The target is the DNA-binding transcriptional regulator YhcF (GntR family) from Curtobacterium.

Target sequence: MIGSGAPTGADAIAELIRGQIAVGLLAPGARLPSVRQLARDMSVAPGTVAKAFQRLDAEGFVVTRLGSGTRVAERSGALPGAILDTLRRSVEDADRHNVGIEQLHAALDAMWAAEHPTPPE

Starting minibinder sequence: SAEALLRAFVRLLRAALRRGPLTAEEAERIADDTYDDMFYRFGDANPDDDDDDNSPAYREFSRELDEIFEGFLEVAARRA

Structure prediction before any mutation:
């Protein structure tokens, strides 16, 4: 689950949670920690966590209902298993070959761009 | 207003106690969910606070919510 670390802004917290959803750590319907509890765990103001949850809700990743907390949206889910398997192997192979995250990001961006050319201006 | 939200928090927590005894887990879950609801409403009333994690208004509201939260848990525990 989310713990102590560098991210302190609402955008950073939302991105962390989106990542956990994408890799299947937070399944559809799963309940997120309360704003109060997460703020304590991350040593951030509760308002910052609340803003992160509201952003995730607006983006469709979670659903907040009064009296029922915040849950991962049913349509929000992990990446397809085949994609997750490929990514996990890539991370493992990167570790074995001493390839850092920055290099992986650059490679992924380049591969994506090759398949999705920039539209005409 | 912030004061209206604090009164709502107390009222909702008292309503939960009136329905019957709560286990410690039930009391904490109800308090957490209600606390979160108050923060969402407070944020809606202060939309210009985009990246303010420590504004005086938010800190004071949080402190007062925490006092009510802890009082509720004590009352619930005595009634359990």

Nothing here is measured at the bench; all structures and effects on binding are computed predictions.

Would P47A, which replaces a binder loop proline that has no lasting contact with the target, be considered an affinity-maturing substitution?

No, predicted affinity stays flat. The alanine makes no lasting contact either, although elsewhere binder F39 now meets target A50 and binder D53 hydrogen-bonds to target T48. The starting design remains the template, the best design so far and the one on which the next round builds.

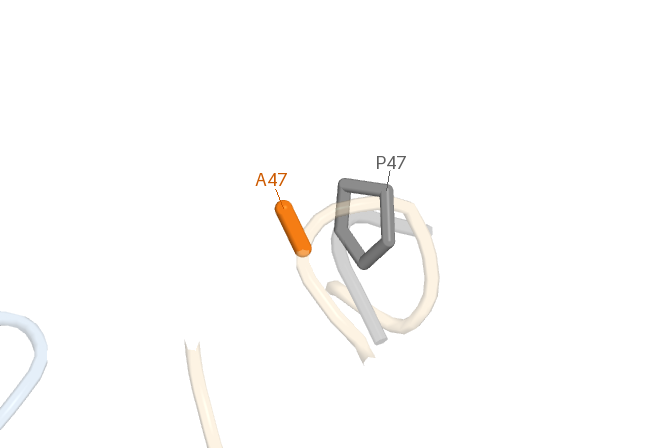
P47A, with the old side chain in gray and the new one in orange; target residues, otherwise blue, are too distant to be drawn. The close-ups each come from a single predicted structure, whose polar contacts are dashed; only those that persist from model to model count as bonds in the text.

Binder D66, in helix 3, forms a salt bridge with target R36. Relative to the template, is the D66Y variant a tighter or a looser binder?

Looser, by prediction, and the substitution is dropped. The complex cannot be modelled reliably, so the tyrosine's contacts are unknown. The likely cost is the loss of a negative charge beside the target's arginine.

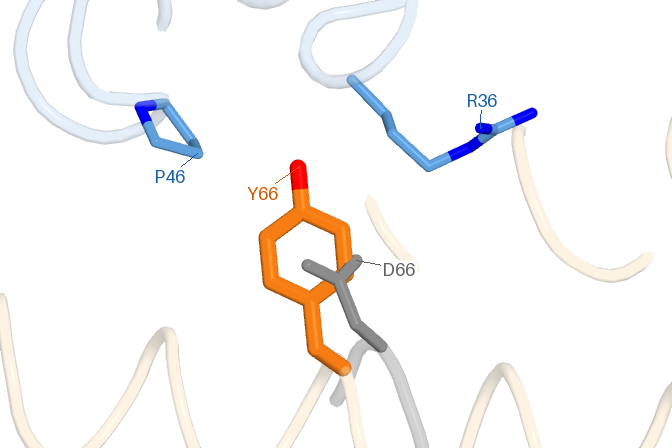
D66Y, shown with target R36 and P46.

In helix 2, binder D36 lies against target S34 and V35 and hydrogen-bonds to the V35 backbone. Is binding lost with D36V?

Yes, predicted binding declines, and the binder's placement becomes uncertain. A valine side chain cannot accept a hydrogen bond, so it probably leaves the target's backbone without a polar partner.

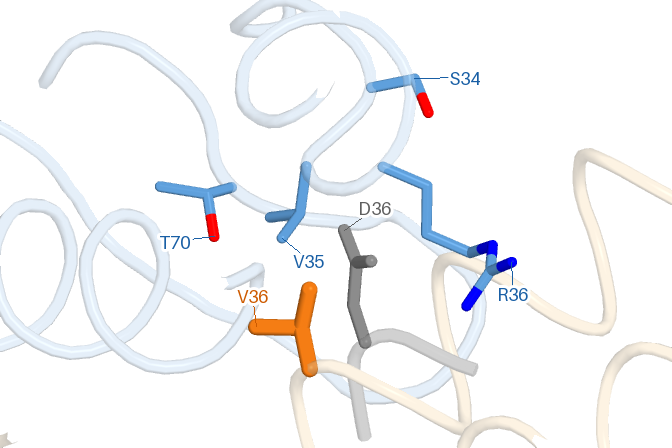
D36V beside target S34, V35, R36 and T70.

Binder R41, also in helix 2, only grazes target L66. Would R41N count as an affinity-maturing change?

No, it erodes predicted affinity, and no dependable bound structure emerges. So light a contact does not explain the loss, and the template keeps its arginine.

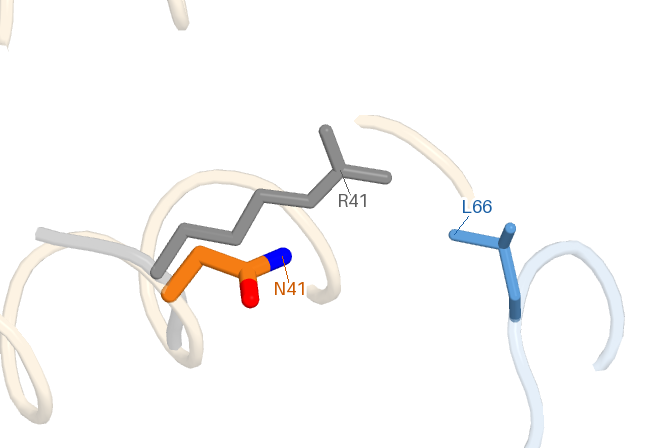
R41N near target L66.

Binder F39 rests its ring on target P46 and G47, in a helix of the target. Does F39K make a tighter or a looser binder than the template?

Far looser, in the prediction, with no trustworthy arrangement of the two chains. This patch of the target offers no counter-charge, so a lysine would probably give up water and get little in return.

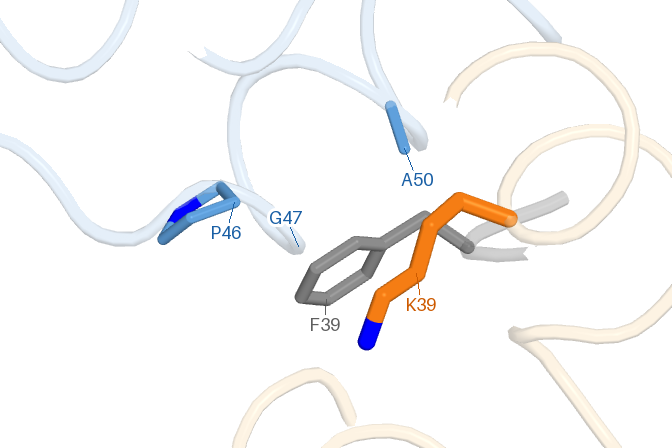
F39K with target P46, G47 and A50.

Is binding lost with D53T, at a binder loop aspartate that just brushes target A45 and T48?

No, it is predicted to be preserved. The threonine settles against target G47, T48 and K51 and hydrogen-bonds to both the backbone and side chain of T48, while binder D44 gains a hydrogen bond to target Q54. These bonds may merely replace ones made with water, and the template stays as it is.

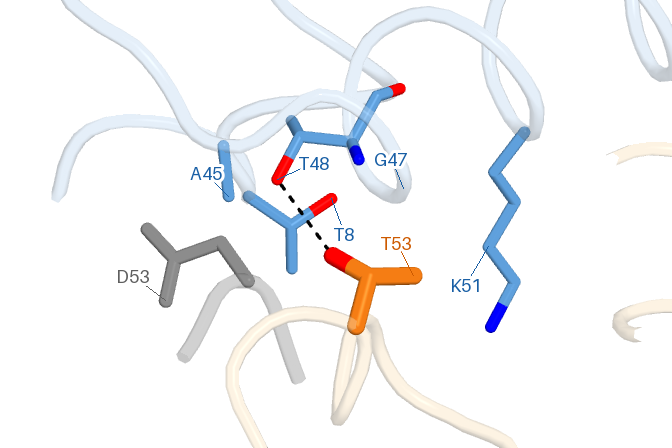
D53T among target A45, G47, T48 and K51.

Binder S62, in helix 3, is in marginal contact with target P46. Would S62A mature affinity?

No, computed affinity stays level, and the substitution is not kept. The alanine touches the same proline just as lightly, which suggests that the serine hydroxyl contributes little.

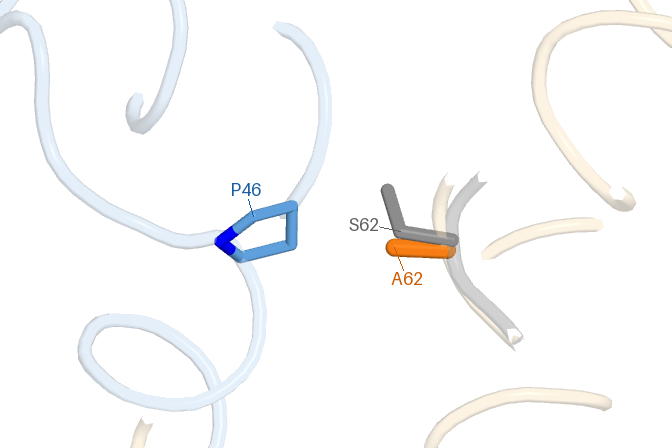
S62A near target P46.

Binder Y40, in helix 2, nestles among target A50, F53, Q54 and T64 and hydrogen-bonds to target T70, while binder S62 skims target P46. Is Y40L+S62M tighter or looser than the template?

Looser, as modelled, and its contacts cannot be read with confidence. Leucine may fill the tyrosine's site less well than an aromatic ring does, but the longer methionine could also interfere. This round cannot separate the two effects.

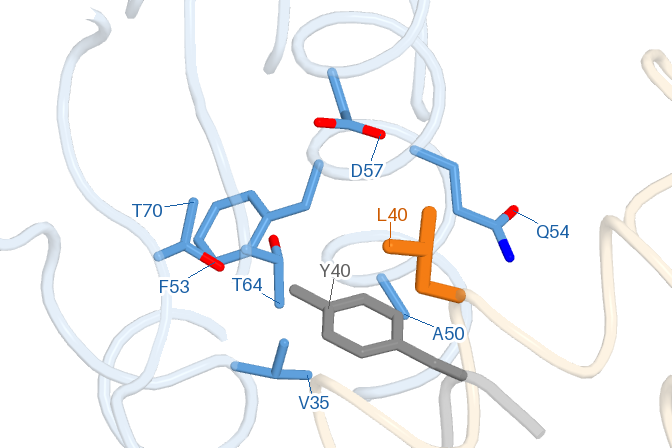
Y40L surrounded by target V35, A50, F53, Q54, T64 and T70.

Binder E70, in helix 3, only just reaches target R36. Is binding lost with E70D?

No, predicted binding holds. The shorter aspartate forms a salt bridge with that arginine, binder F39 picks up target A50, and the backbone of binder Y40 hydrogen-bonds to target Q54. Both acids supply negative charge near the arginine, perhaps explaining the tie, and the template retains E70.

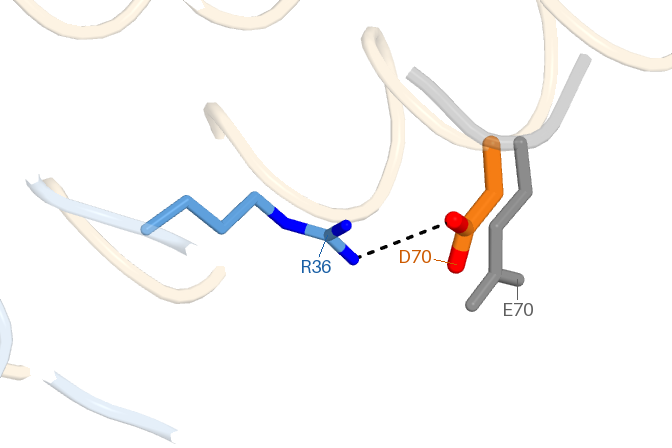
E70D next to target R36.

Binder loop residue D49 hydrogen-bonds through its backbone to target K51. Would D49W be an affinity-maturing substitution?

No, expected affinity is about the same, so it is not carried forward. The tryptophan leans on target G47, and binder Y58 gains a hydrogen bond to that glycine's backbone, but the bond to target K51 is gone. The gains and the loss may roughly cancel.

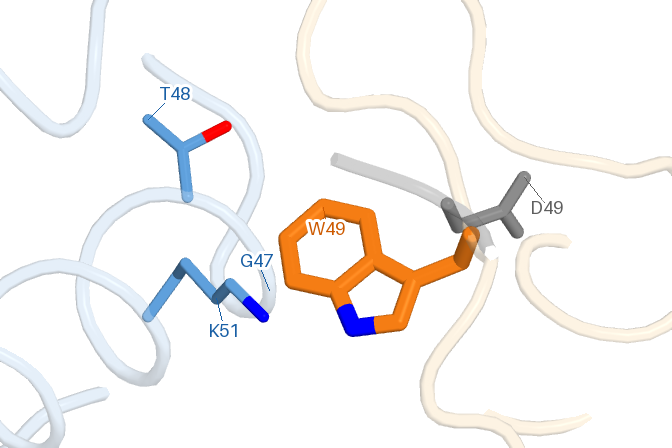
D49W with target G47, T48 and K51.

Binder N54, in the loop, has no persistent target contact, whereas binder F69, in helix 3, lies against target R36. Compared with the template, does N54V+F69D bind more tightly or more loosely?

Much more loosely, according to the prediction, which finds no reliable way to seat the binder. An acid near arginine might look attractive, but aspartate lacks the broad face that a ring offers to an arginine side chain. That is a plausible cause, though the loop substitution may share the blame.

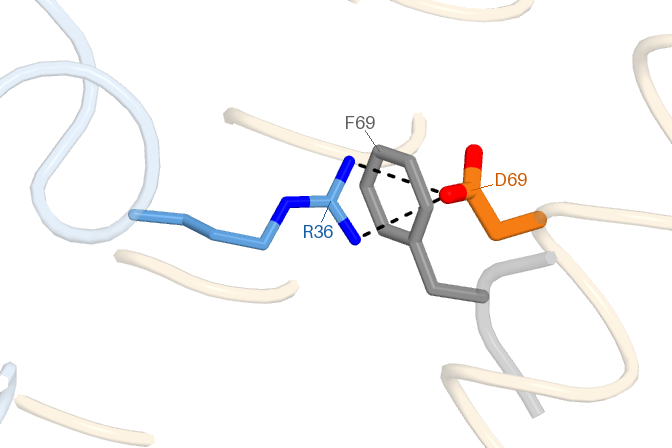
F69D beside target R36.

Is binding lost with F39M, which replaces the binder ring that sits on target P46 and G47?

No, predicted binding is gained, and the F39M variant becomes the template. The methionine contacts target P46 and A50. Binder Y35 now meets target V35, binder N54 meets target A45, and binder Y40 gives up target A50 while gaining a hydrogen bond from its backbone to target Q54. A flexible, nonpolar side chain may follow this surface better than a rigid ring, without the charge that lysine brings.

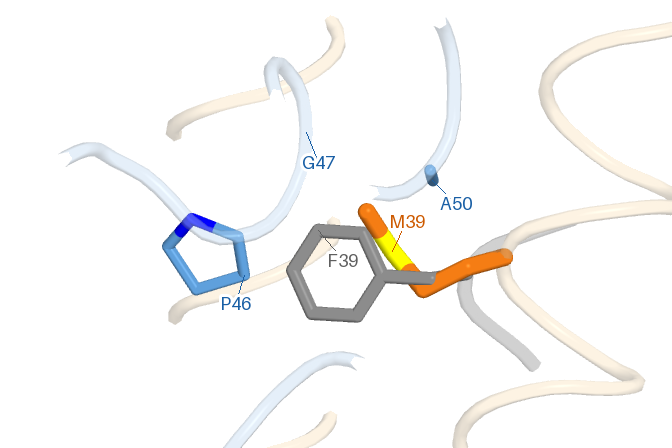
F39M against target P46, G47 and A50.

Binder Y40 now touches target V35, F53, Q54 and T64, with hydrogen bonds from its hydroxyl to target T70 and from its backbone to target Q54. Would Y40F be considered affinity-maturing?

Yes, it matures predicted affinity and joins F39M in the template. Phenylalanine loses the bond to target T70 but keeps the other contacts and adds target A50, while binder Y35 parts from target P46. The site is largely nonpolar, so burying the hydroxyl may cost more than its hydrogen bond repays.

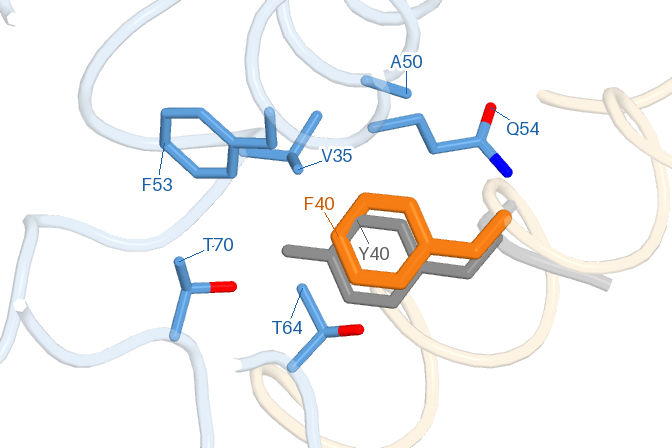
Y40F among target V35, A50, F53, Q54, T64 and T70.

Binder D33, in helix 2, makes a salt bridge with target R31 and touches target G67. Is D33Y a tighter or a looser binder than the template?

Looser, by computation. The tyrosine spreads across target R31, G67, S68 and G69, but the salt bridge disappears and binder Y35 loses target V35. A bulky ring seems a poor substitute for a compact polar partner to these target loops.

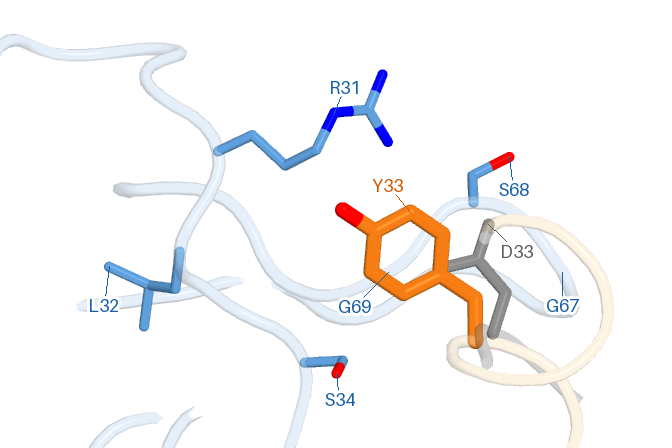
D33Y with target R31, G67, S68 and G69.

Is binding lost with R41W, at the binder arginine that makes only glancing contact with target L66?

Yes, modelled binding declines. The tryptophan does rest on that leucine, but neighboring binder F40 loses target V35, A50 and F53 and meets target D57 instead. The new contact at the edge appears to come at the price of drawing the phenylalanine out of its nonpolar site.

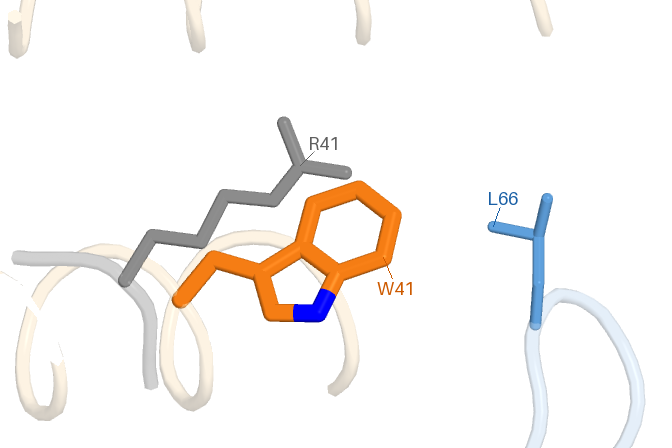
R41W beside target L66.

In helix 2, binder D32 touches target S34, and binder D36 touches target S34 and V35 while hydrogen-bonding to the latter's backbone. Would D32W+D36F mature affinity?

No, it sharply erodes predicted affinity and leaves the bound geometry unresolved. The large rings probably crowd a closely fitting polar contact. Losing the backbone hydrogen bond would fit the D36V result too, but neither substitution is tested alone.

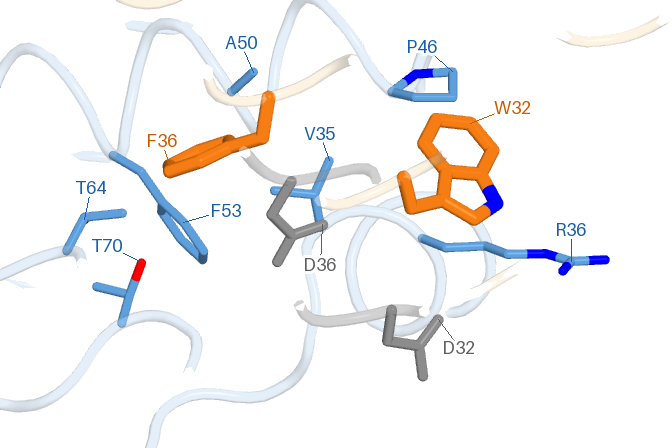
D32W+D36F, with target residues including V35, R36, P46 and T70.

D33N puts an amide in place of the binder acid that pairs with target R31 and touches target G67. Is this variant tighter or looser than the template?

Neither; predicted affinity about matches the template, which keeps D33. The asparagine hydrogen-bonds to target R31 and the target G67 backbone and lies against target G67 and S68, while binder Y35 loses target V35. Taken with D33Y, this suggests that small size and hydrogen bonding matter more here than charge.

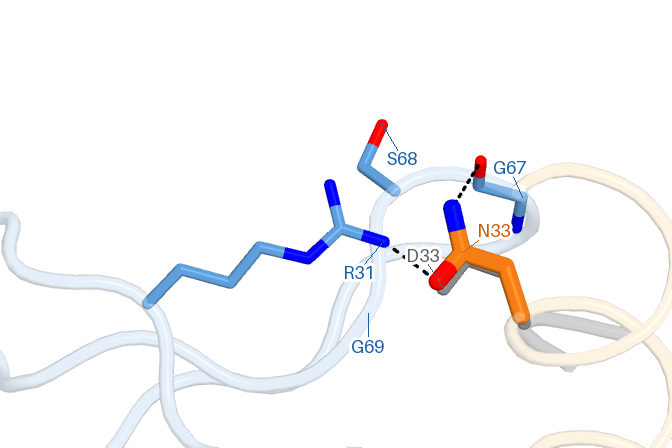
D33N alongside target R31, G67, S68 and G69.

Binder M39 fits against target P46 and A50. Is binding lost with M39R?

Yes, predicted binding falls steeply, and the model of the complex is too uncertain to show contacts. As with lysine at this position, the likely problem is a positive charge pressed onto a nonpolar patch.

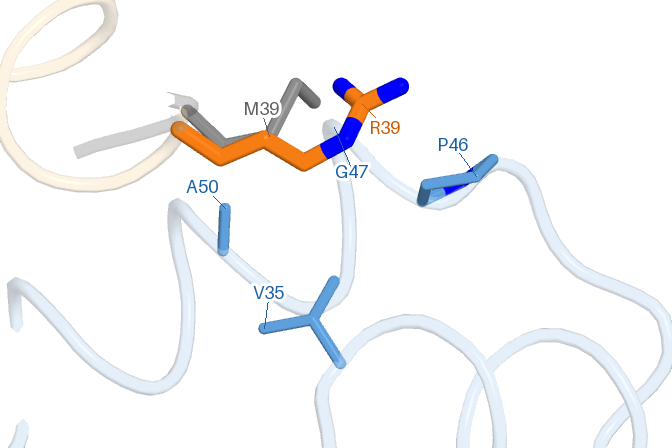
M39R with target V35, P46, G47 and A50.

Binder D53 lightly touches target T48 and K51, and binder F69 lies along target R36. Would D53G+F69Y be considered an affinity-maturing change?

Yes, the pair matures predicted affinity, and both enter the template. The glycine only brushes target A45, G47, T48 and K51, while the tyrosine stays against target R36 and adds a hydrogen bond to it. That bond may help, as may greater freedom in the loop, but the gain cannot be assigned to either substitution.

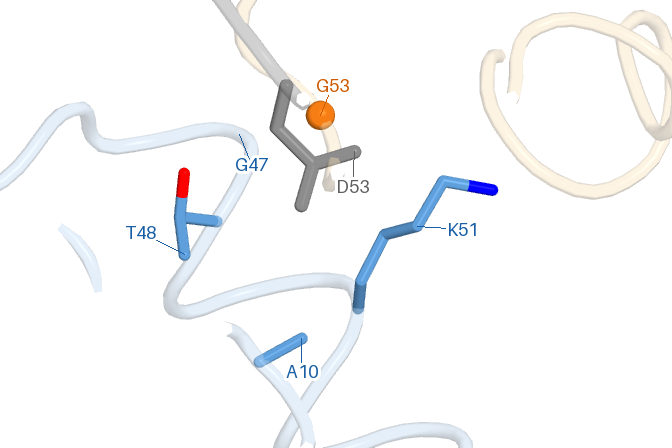
D53G near target A10, G47, T48 and K51.

Which design comes out best overall?

It is F39M+Y40F+D53G+F69Y, which is predicted to bind far better than the starting design and has a confidently modelled interface.

Final sequence: SAEALLRAFVRLLRAALRRGPLTAEEAERIADDTYDDMMFRFGDANPDDDDDGNSPAYREFSRELDEIYEGFLEVAARRA

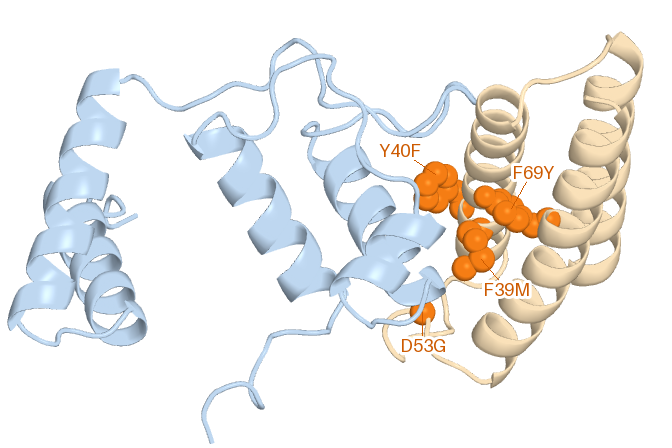
The whole final complex, with the target in pale blue, the binder in pale orange and the side chains that differ from the start as orange spheres.

What does this target want from a binder?

The predictions favor a nonpolar center on binder helix 2. Position 39 does best with methionine against target P46 and A50, and very poorly with lysine or arginine. Position 40 favors phenylalanine over tyrosine among target V35, A50, F53, Q54 and T64.

Beside that center, they favor small polar side chains facing the target's loops: binder D36 at the backbone of target V35, binder D32 at target S34, and aspartate or asparagine at binder position 33 for target R31. Around target R36, the favored arrangement combines rings and acids, with binder Y35 and Y69 against the arginine and binder D66 and E70 forming salt bridges. Aspartate serves about as well at position 70.

The predictions argue against trading binder D33, D36 or D66 for hydrophobic or aromatic residues, and for keeping binder R41 despite its light contact. Single substitutions in the binder loop change little. Extra contacts alone do not ensure better predicted binding, especially when they cost a polar partner or displace binder F40.